The target was molybdenum cofactor biosynthesis protein MoaD from Eubacteriales.

Target sequence: MQVTVKLFGDLREGRFEEKTSELKENSRVIDVIKKHNLPLEEVAICMVNSEQAEFGRILQNQDTVAFSPPVGGM

Starting nanobody binder, numbered sequentially along the chain: EVQLVESGGGVVQPGGSLRLSCAASGFTVSSFYMSWVRQAPGKGPEWVSSITGYNGKRLYADSVKGRFTISRDNSKNTLYLQMNSLRPEDTALYYCARDGFIISGSSIYRYFDHSSQGTLVTVSS

Predicted starting complex, target first:
Amino acid sequence: MQVTVKLFGDLREGRFEEKTSELKENSRVIDVIKKHNLPLEEVAICMVNSEQAEFGRILQNQDTVAFSPPVGGM
Amino acid sequence: EVQLVESGGGVVQPGGSLRLSCAASGFTVSSFYMSWVRQAPGKGPEWVSSITGYNGKRLYADSVKGRFTISRDNSKNTLYLQMNSLRPEDTALYYCARDGFIISGSSIYRYFDHSSQGTLVTVSS
Repeated sequence: MQVTVKLFGDLREGRFEEKTSELKENSRVIDVIKKHNLPLEEVAICMVNSEQAEFGRILQNQDTVAFSPPVGGM
Repeated sequence: EVQLVESGGGVVQPGGSLRLSCAASGFTVSSFYMSWVRQAPGKGPEWVSSITGYNGKRLYADSVKGRFTISRDNSKNTLYLQMNSLRPEDTALYYCARDGFIISGSSIYRYFDHSSQGTLVTVSS
């Protein structure tokens, strides 16, 4: 299955802004984090299809998954 | 039917402590980025603290770091703010909020998609 992965802030450094990733069926959000070597301590926001999601969320084909470090105070 | 109901405000002397509570219904607190915001008389809203939904990372404004602690109790679906070493400048209406995020192009924006009505904290000298 395929998902679109979007990165924000410093997570982009040395990586990408947006990429299509090939995953096994029933892959979870955490599997995407591992695949792209994202530092767990810097991933404060996780979105699946514009809704906040936990790392255990099972992904579906054509989902959009976005990761961001903490968005600043205001 | 998302609701946020805060409590715990009151009058306290400088150096004192208060614990604010924010009971949530209609959603699971641990699934969302949650914030405390305050508004002092005659000023605009000031972000105070946040806890991230997934990993529970705690974030603080510089003005409260080391004095305030954000936390949550998932069994009670409740967000807390422990306020220690209170100062007169901490006097404000405190409310809790659920953060939402909008992805627009290459940017991510934060907004509060639901807020409580607020509870007054007065630190009198």

All structures and effects on binding described here were predicted by computer, and none was measured at the bench.

## Step 1: Arg110Leu

Arg110Leu, in the binder's third complementarity-determining region (CDR3), was predicted to be tolerated. Leucine kept arginine's contact with target Val71 but could not replace its hydrogen bond to the Gly72 backbone. Binder Ser106 also lost its bond to target Arg12, while binder Trp47 reached Gly72, perhaps compensating. The starting design remained the reference, the best design so far.

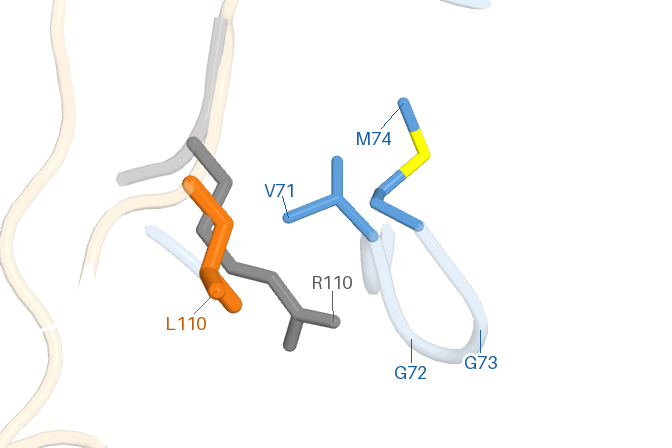
Arg110Leu beside target Val71 to Met74, with the old side chain gray, the new one orange and target residues blue. Dashes in these pictures mark polar contacts in a single prediction; a bond that most other predictions lack is treated as absent in the text.

## Step 2: Gly100Leu

The CDR3 substitution Gly100Leu made no appreciable difference in silico and was set aside. Glycine had only grazed target Gln52, and leucine found no lasting partner for its added hydrophobic surface. At target Gly72, a contact from binder Trp47 appeared and the hydrogen bond from binder Arg110 disappeared.

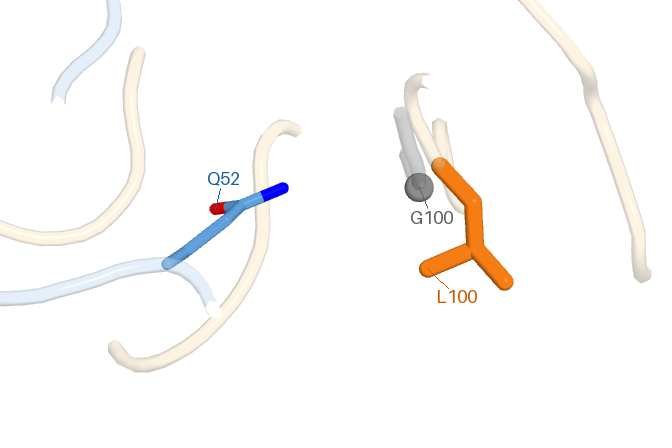
Gly100Leu near target Gln52.

## Step 3: Lys57Met/Ile103Trp

Lys57Met/Ile103Trp outperformed the reference in silico and replaced it. In CDR2, Lys57 had hydrogen-bonded to the backbone of target Glu41, whereas methionine lay against Ala44 and Pro70. In CDR3, Ile103 had touched target Phe8, but tryptophan spread across Lys6, Phe8, Met47, Ser50, Thr64 and Ala66. Binder Arg110 lost its bond to target Gly72.

A broad, flat indole plausibly suited the exposed face of the target's strands. Because the substitutions came together, however, neither could be credited alone.

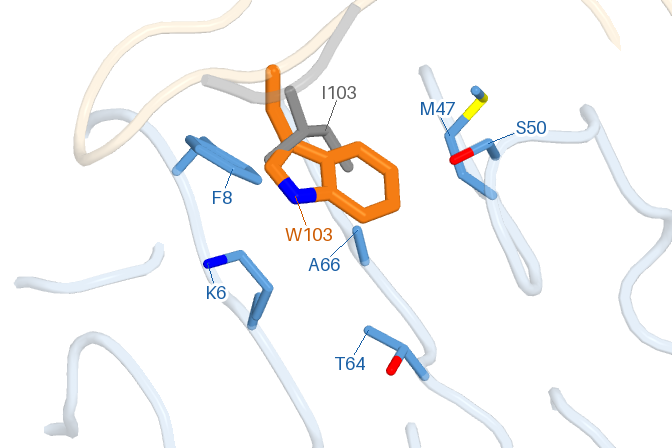
Ile103Trp with target Lys6, Phe8, Met47, Ser50, Thor64 and Ala66.

## Step 4: Phe101Leu

Phe101Leu, in CDR3, was predicted to be damaging and was dropped. Phenylalanine had rested against target Ile45, Met47 and Gln52. The leucine variant could not be placed reliably, so its contacts were unknown, but the result suggested that hydrophobicity without the ring was insufficient.

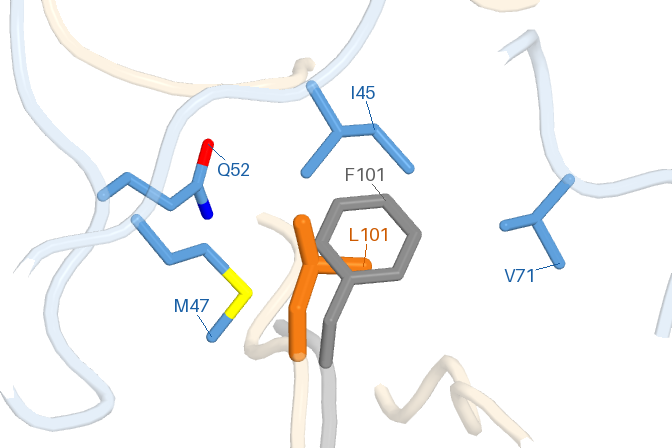
Phe101Leu with target Ile45, Met47, Gln52 and Val71.

## Step 5: Ile108Leu

Ile108Leu, also in CDR3, was predicted to be advantageous and entered the reference. Isoleucine had contacted target Phe8 and Ile45, while leucine retained only Phe8, so the contacts did not explain the gain. Moving the side chain's branch away from the backbone may have eased the loop's fit.

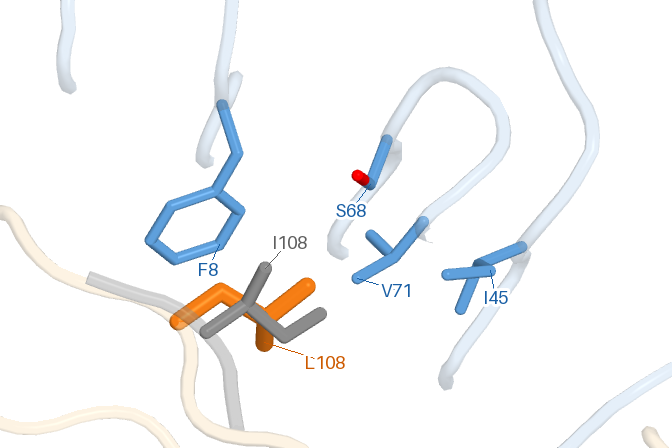
Ile108Leu with target Phe8, Ile45, Ser68 and Val71.

## Step 6: Tyr54Trp/Phe101Met

With Tyr54Trp/Phe101Met, the binder underperformed severely in silico, and the reference stood. Tyr54 in CDR2 had leaned on target Glu54 and Phe55, and binder Phe101 on the patch around target Ile45. No dependable arrangement emerged for the variant. Losing the phenyl ring was a plausible cause, given step 4, although the bulkier tryptophan could have contributed.

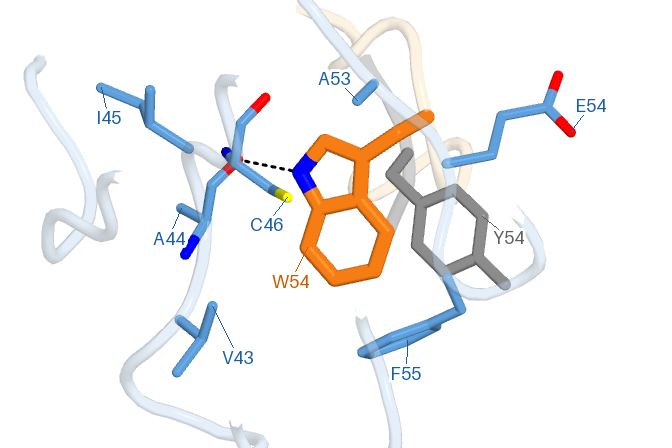
Tyr54Trp with target Val43 to Cys46 and Ala53 to Phe55.

## Step 7: Tyr33Phe

Removing a CDR1 hydroxyl through Tyr33Phe was predicted to be damaging, so tyrosine stayed. Phenylalanine preserved the packing with target Ile45 and the backbone hydrogen bond to Gln52, and added Ala44, but lost the bond to the Val71 backbone. Binder Arg110 traded packing with target Val71 for a bond to Gly72, and binder Trp47 left target Met74. The hydroxyl probably helped hold the target's C-terminal tail in position.

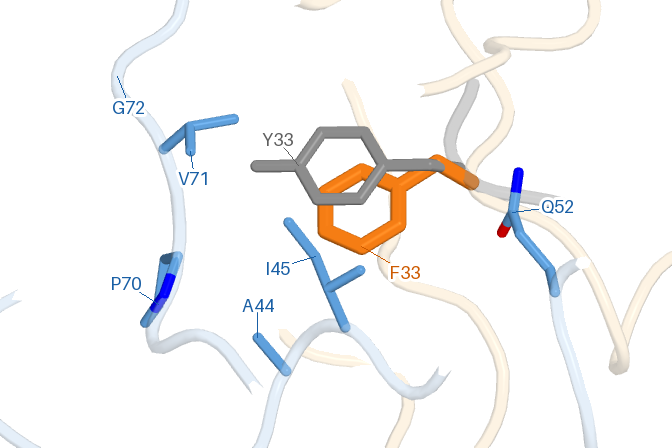
Tyr33Phe with target Ala44, Ile45, Gln52 and Val71.

## Step 8: Thr52Ile

Thr52Ile, in CDR2, underperformed by a wide margin in silico and was discarded. Both residues touched target Ala44, but the hydrogen bonds from binder Tyr33 to target Gln52 and from binder Asn55 to target Val43 vanished, as did binder Trp47's contact with target Gly72. A larger side chain lacking the hydroxyl may have unsettled its neighbours.

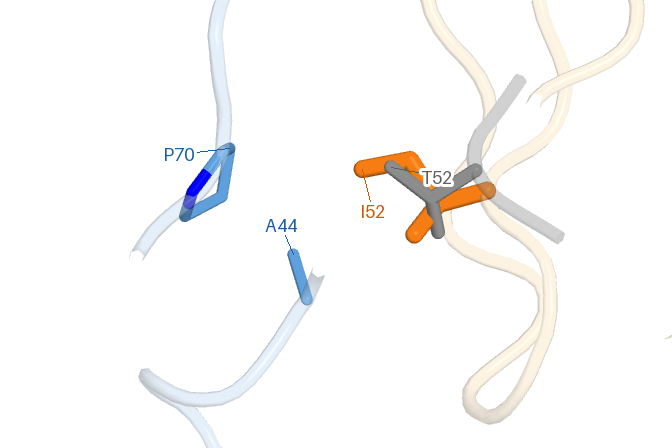
Thr52Ile near target Ala44 and Pro70.

## Step 9: Leu59Ile/Arg110Lys

The conservative pair Leu59Ile/Arg110Lys was predicted to be tolerated, leaving the reference unchanged. Isoleucine, at the edge of CDR2, still met target Pro70. Lysine kept the packing with target Val71 and the bond to the Gly73 backbone, but lacked arginine's bond to Val71 and contact with Gly72. Binder Pro45 picked up target Met74. Similar chemistry apparently preserved enough of the hold on the tail.

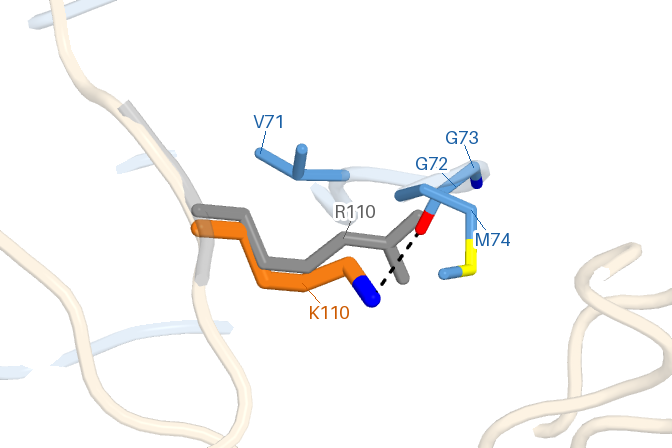
Arg110Lys beside target Val71 to Met74.

## Step 10: Phe101Tyr

Phe101Tyr was predicted to be highly damaging and was not kept. Where phenylalanine had nestled against target Ile45, Met47 and Gln52, the variant gave no trustworthy placement. An added hydroxyl might have been costly on this largely nonpolar patch, though there were no reliable contacts to confirm it.

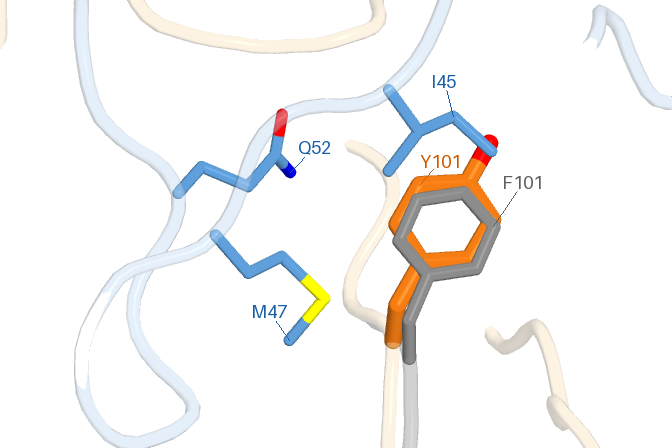
Phe101Tyr with target Ile45, Met47 and Gln52.

## Step 11: Leu59Phe/Leu108Phe

The binder carrying Leu59Phe/Leu108Phe underperformed in silico, and both leucines were retained. Phe59 still touched target Pro70, while binder Phe108 extended beyond target Phe8 to Ile45, Met47, Ser68 and Val71. Binder Phe101 also reached Val71, but binder Trp47 and Met57 parted from target Gly72 and Pro70, respectively. Wider contact did not mean better fit, possibly because one or both rings crowded the tail.

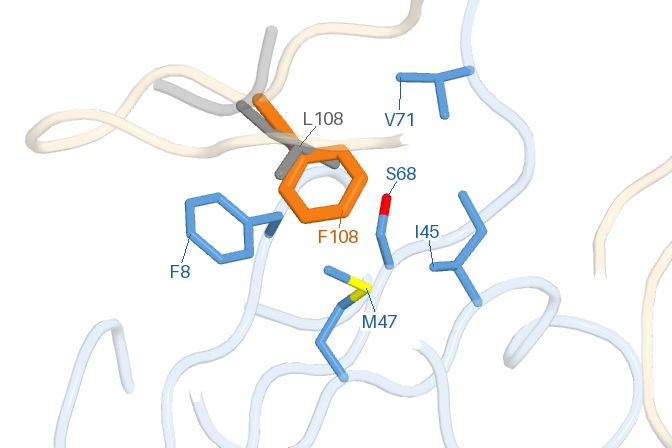
Leu108Phe with target Phe8, Ile45, Met47, Ser68 and Val71.

## Step 12: Ser107Tyr

In CDR3, Ser107Tyr was neutral in silico and was not carried forward. Serine had skimmed target Phe8 and Arg12, and tyrosine merely brushed Phe8. The position appeared too peripheral for a larger side chain to matter.

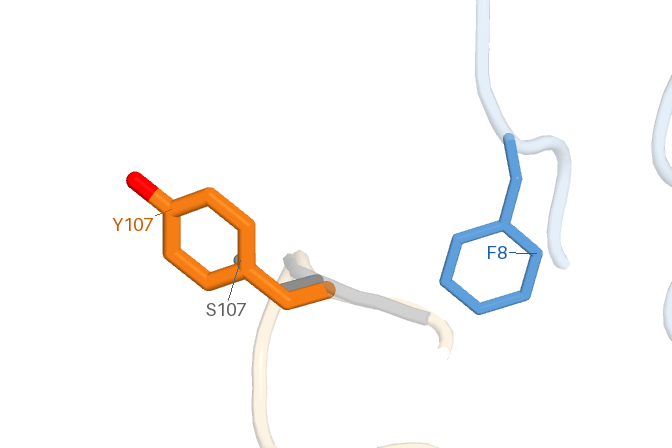
Ser107Tyr near target Phe8.

## Step 13: Gly53Ala

Gly53Ala, in CDR2, greatly outperformed the reference in silico and became the new one. Glycine had made no stable contact, and alanine only lightly touched target Gln52. Around it, binder Tyr54 shifted from target Phe55 to target Ala53, and binder framework residue Val37 gained target Met74. Binder Asn55 lost its bond to target Val43, and binder Met57 left target Pro70.

These exchanges did not obviously account for so large a gain. Alanine restricts the backbone more than glycine does, so it may have steadied the loop in a favorable shape.

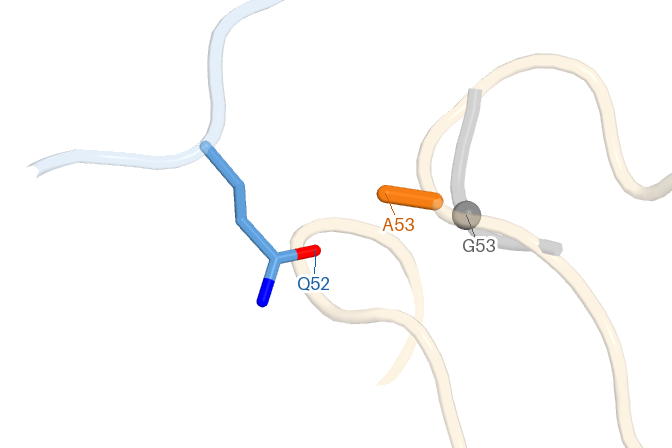
Gly53Ala near target Gln52.

## Step 14: Ser106Ile

Ser106Ile, in CDR3, was predicted to be tolerated, and the reference stayed as it was. The hydrogen bond to target Arg12 survived, presumably because it used the binder's backbone and did not need the serine hydroxyl. Binder Asn55 regained its bond to target Val43 without evident benefit.

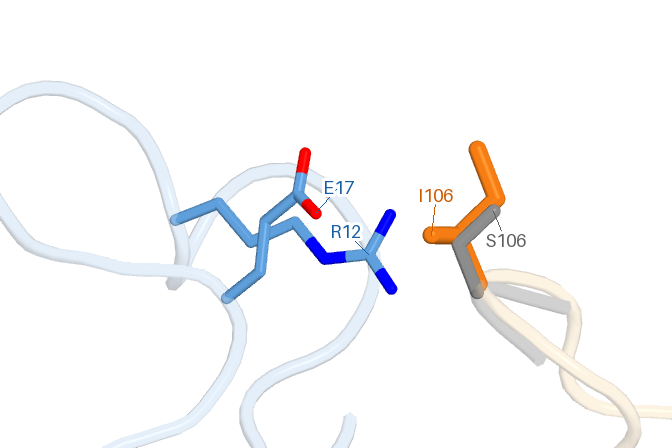
Ser106Ile with target Arg12 and Glu17.

## Step 15: Phe101Tyr

Repeated on the reference containing Gly53Ala, Phe101Tyr underperformed sharply in silico and was rejected. This time the contacts could be read: tyrosine kept target Ile45 and Met47 but lost Gln52. A contact from binder Trp103 to target Ser50 and a bond from binder Arg110 to target Val71 appeared without rescuing it. The site seemed to accommodate the ring but not its hydroxyl.

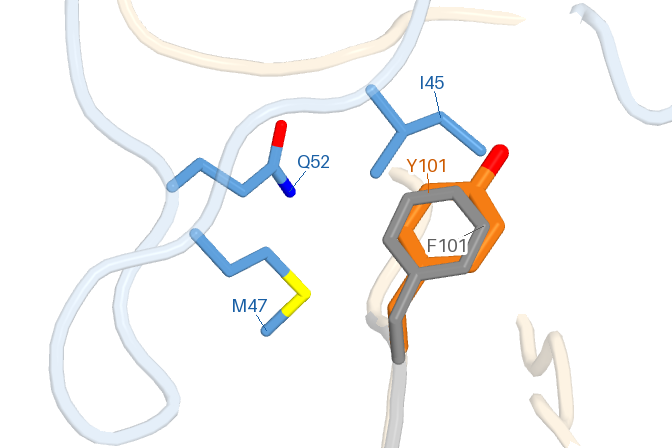
Phe101Tyr beside target Ile45, Met47 and Gln52.

## Step 16: Arg110Leu

On the current reference, Arg110Leu was predicted to be damaging, so arginine remained. Leucine still touched target Val71 but could not bond to the Gly73 backbone, and binder Val37, Trp47 and Phe112 all lost target Met74. The same substitution had been tolerated in step 1, where Met74 packing survived. The tail may since have come to depend more on this polar anchor.

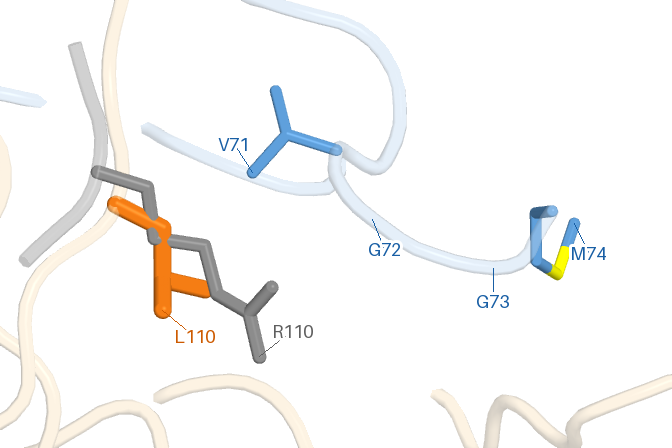
Arg110Leu with target Val71 to Met74.

## Step 17: Leu59Trp/Phe112Tyr

Leu59Trp/Phe112Tyr underperformed heavily in silico and was not adopted. Tryptophan added target Ala44 to the Pro70 contact, and Tyr112 in CDR3 kept target Met74. However, binder Tyr33 lost its bond to target Val71, and binder Val37 and Trp47 lost target Met74 and Gly72, respectively. All these losses involved the tail, which either the extra bulk or the new hydroxyl could have displaced.

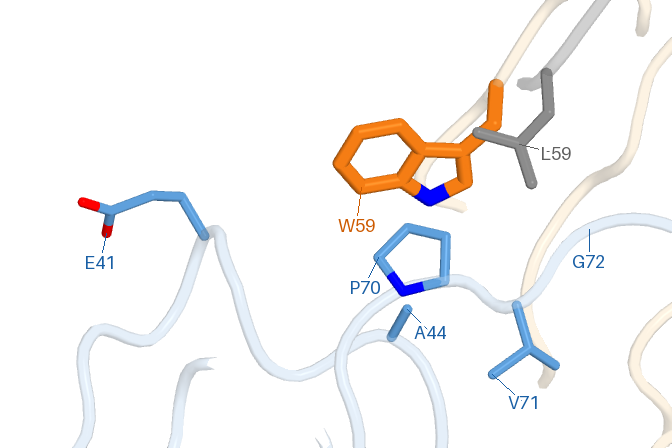
Leu59Trp with target Glu41, Ala44 and Pro70 to Gly72.

## The resulting design

The best design was the reference from step 13, carrying Gly53Ala/Lys57Met/Ile103Trp/Ile108Leu. It far outperformed the start in silico, and its interface was predicted with moderate confidence.

Final sequence: EVQLVESGGGVVQPGGSLRLSCAASGFTVSSFYMSWVRQAPGKGPEWVSSITAYNGMRLYADSVKGRFTISRDNSKNTLYLQMNSLRPEDTALYYCARDGFIWSGSSLYRYFDHSSQGTLVTVSS

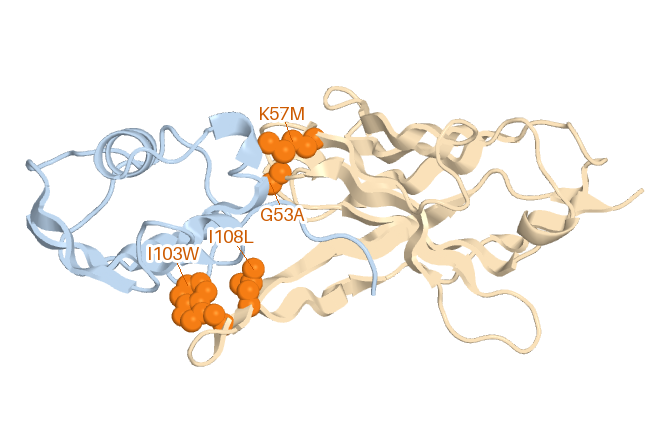
The whole final complex, with the target pale blue, the binder pale orange and side chains that differ from the start as orange spheres.

## What the predictions favored

Against MoaD's strands, the predictions favored hydrophobic CDR3 side chains of particular shapes. Binder position 101 did best as phenylalanine, covering target Ile45, Met47 and Gln52. Leucine was preferred at binder position 108, beside target Phe8. Binder Trp103 across the strands and Met57 near target Ala44 were favored as a pair. Within CDR2, small residues fared best, with threonine at 52 and alanine at 53.

Along the target's tail, the favored binder combined hydrogen bonds with packing. Its Tyr33 and Arg110 bonded to the backbone of target Val71 and Gly73, its Leu59 met Pro70, and its Val37, Trp47 and Phe112 gathered around Met74.

The substitutions tried at binder positions 100, 106 and 107 offered no predicted gain. The predictions argued against replacing the binder's Phe101, removing the Tyr33 hydroxyl, putting isoleucine at 52 or, in the final design, putting leucine at 110. Large aromatics at 59 also warranted caution, although they were tried only alongside other substitutions.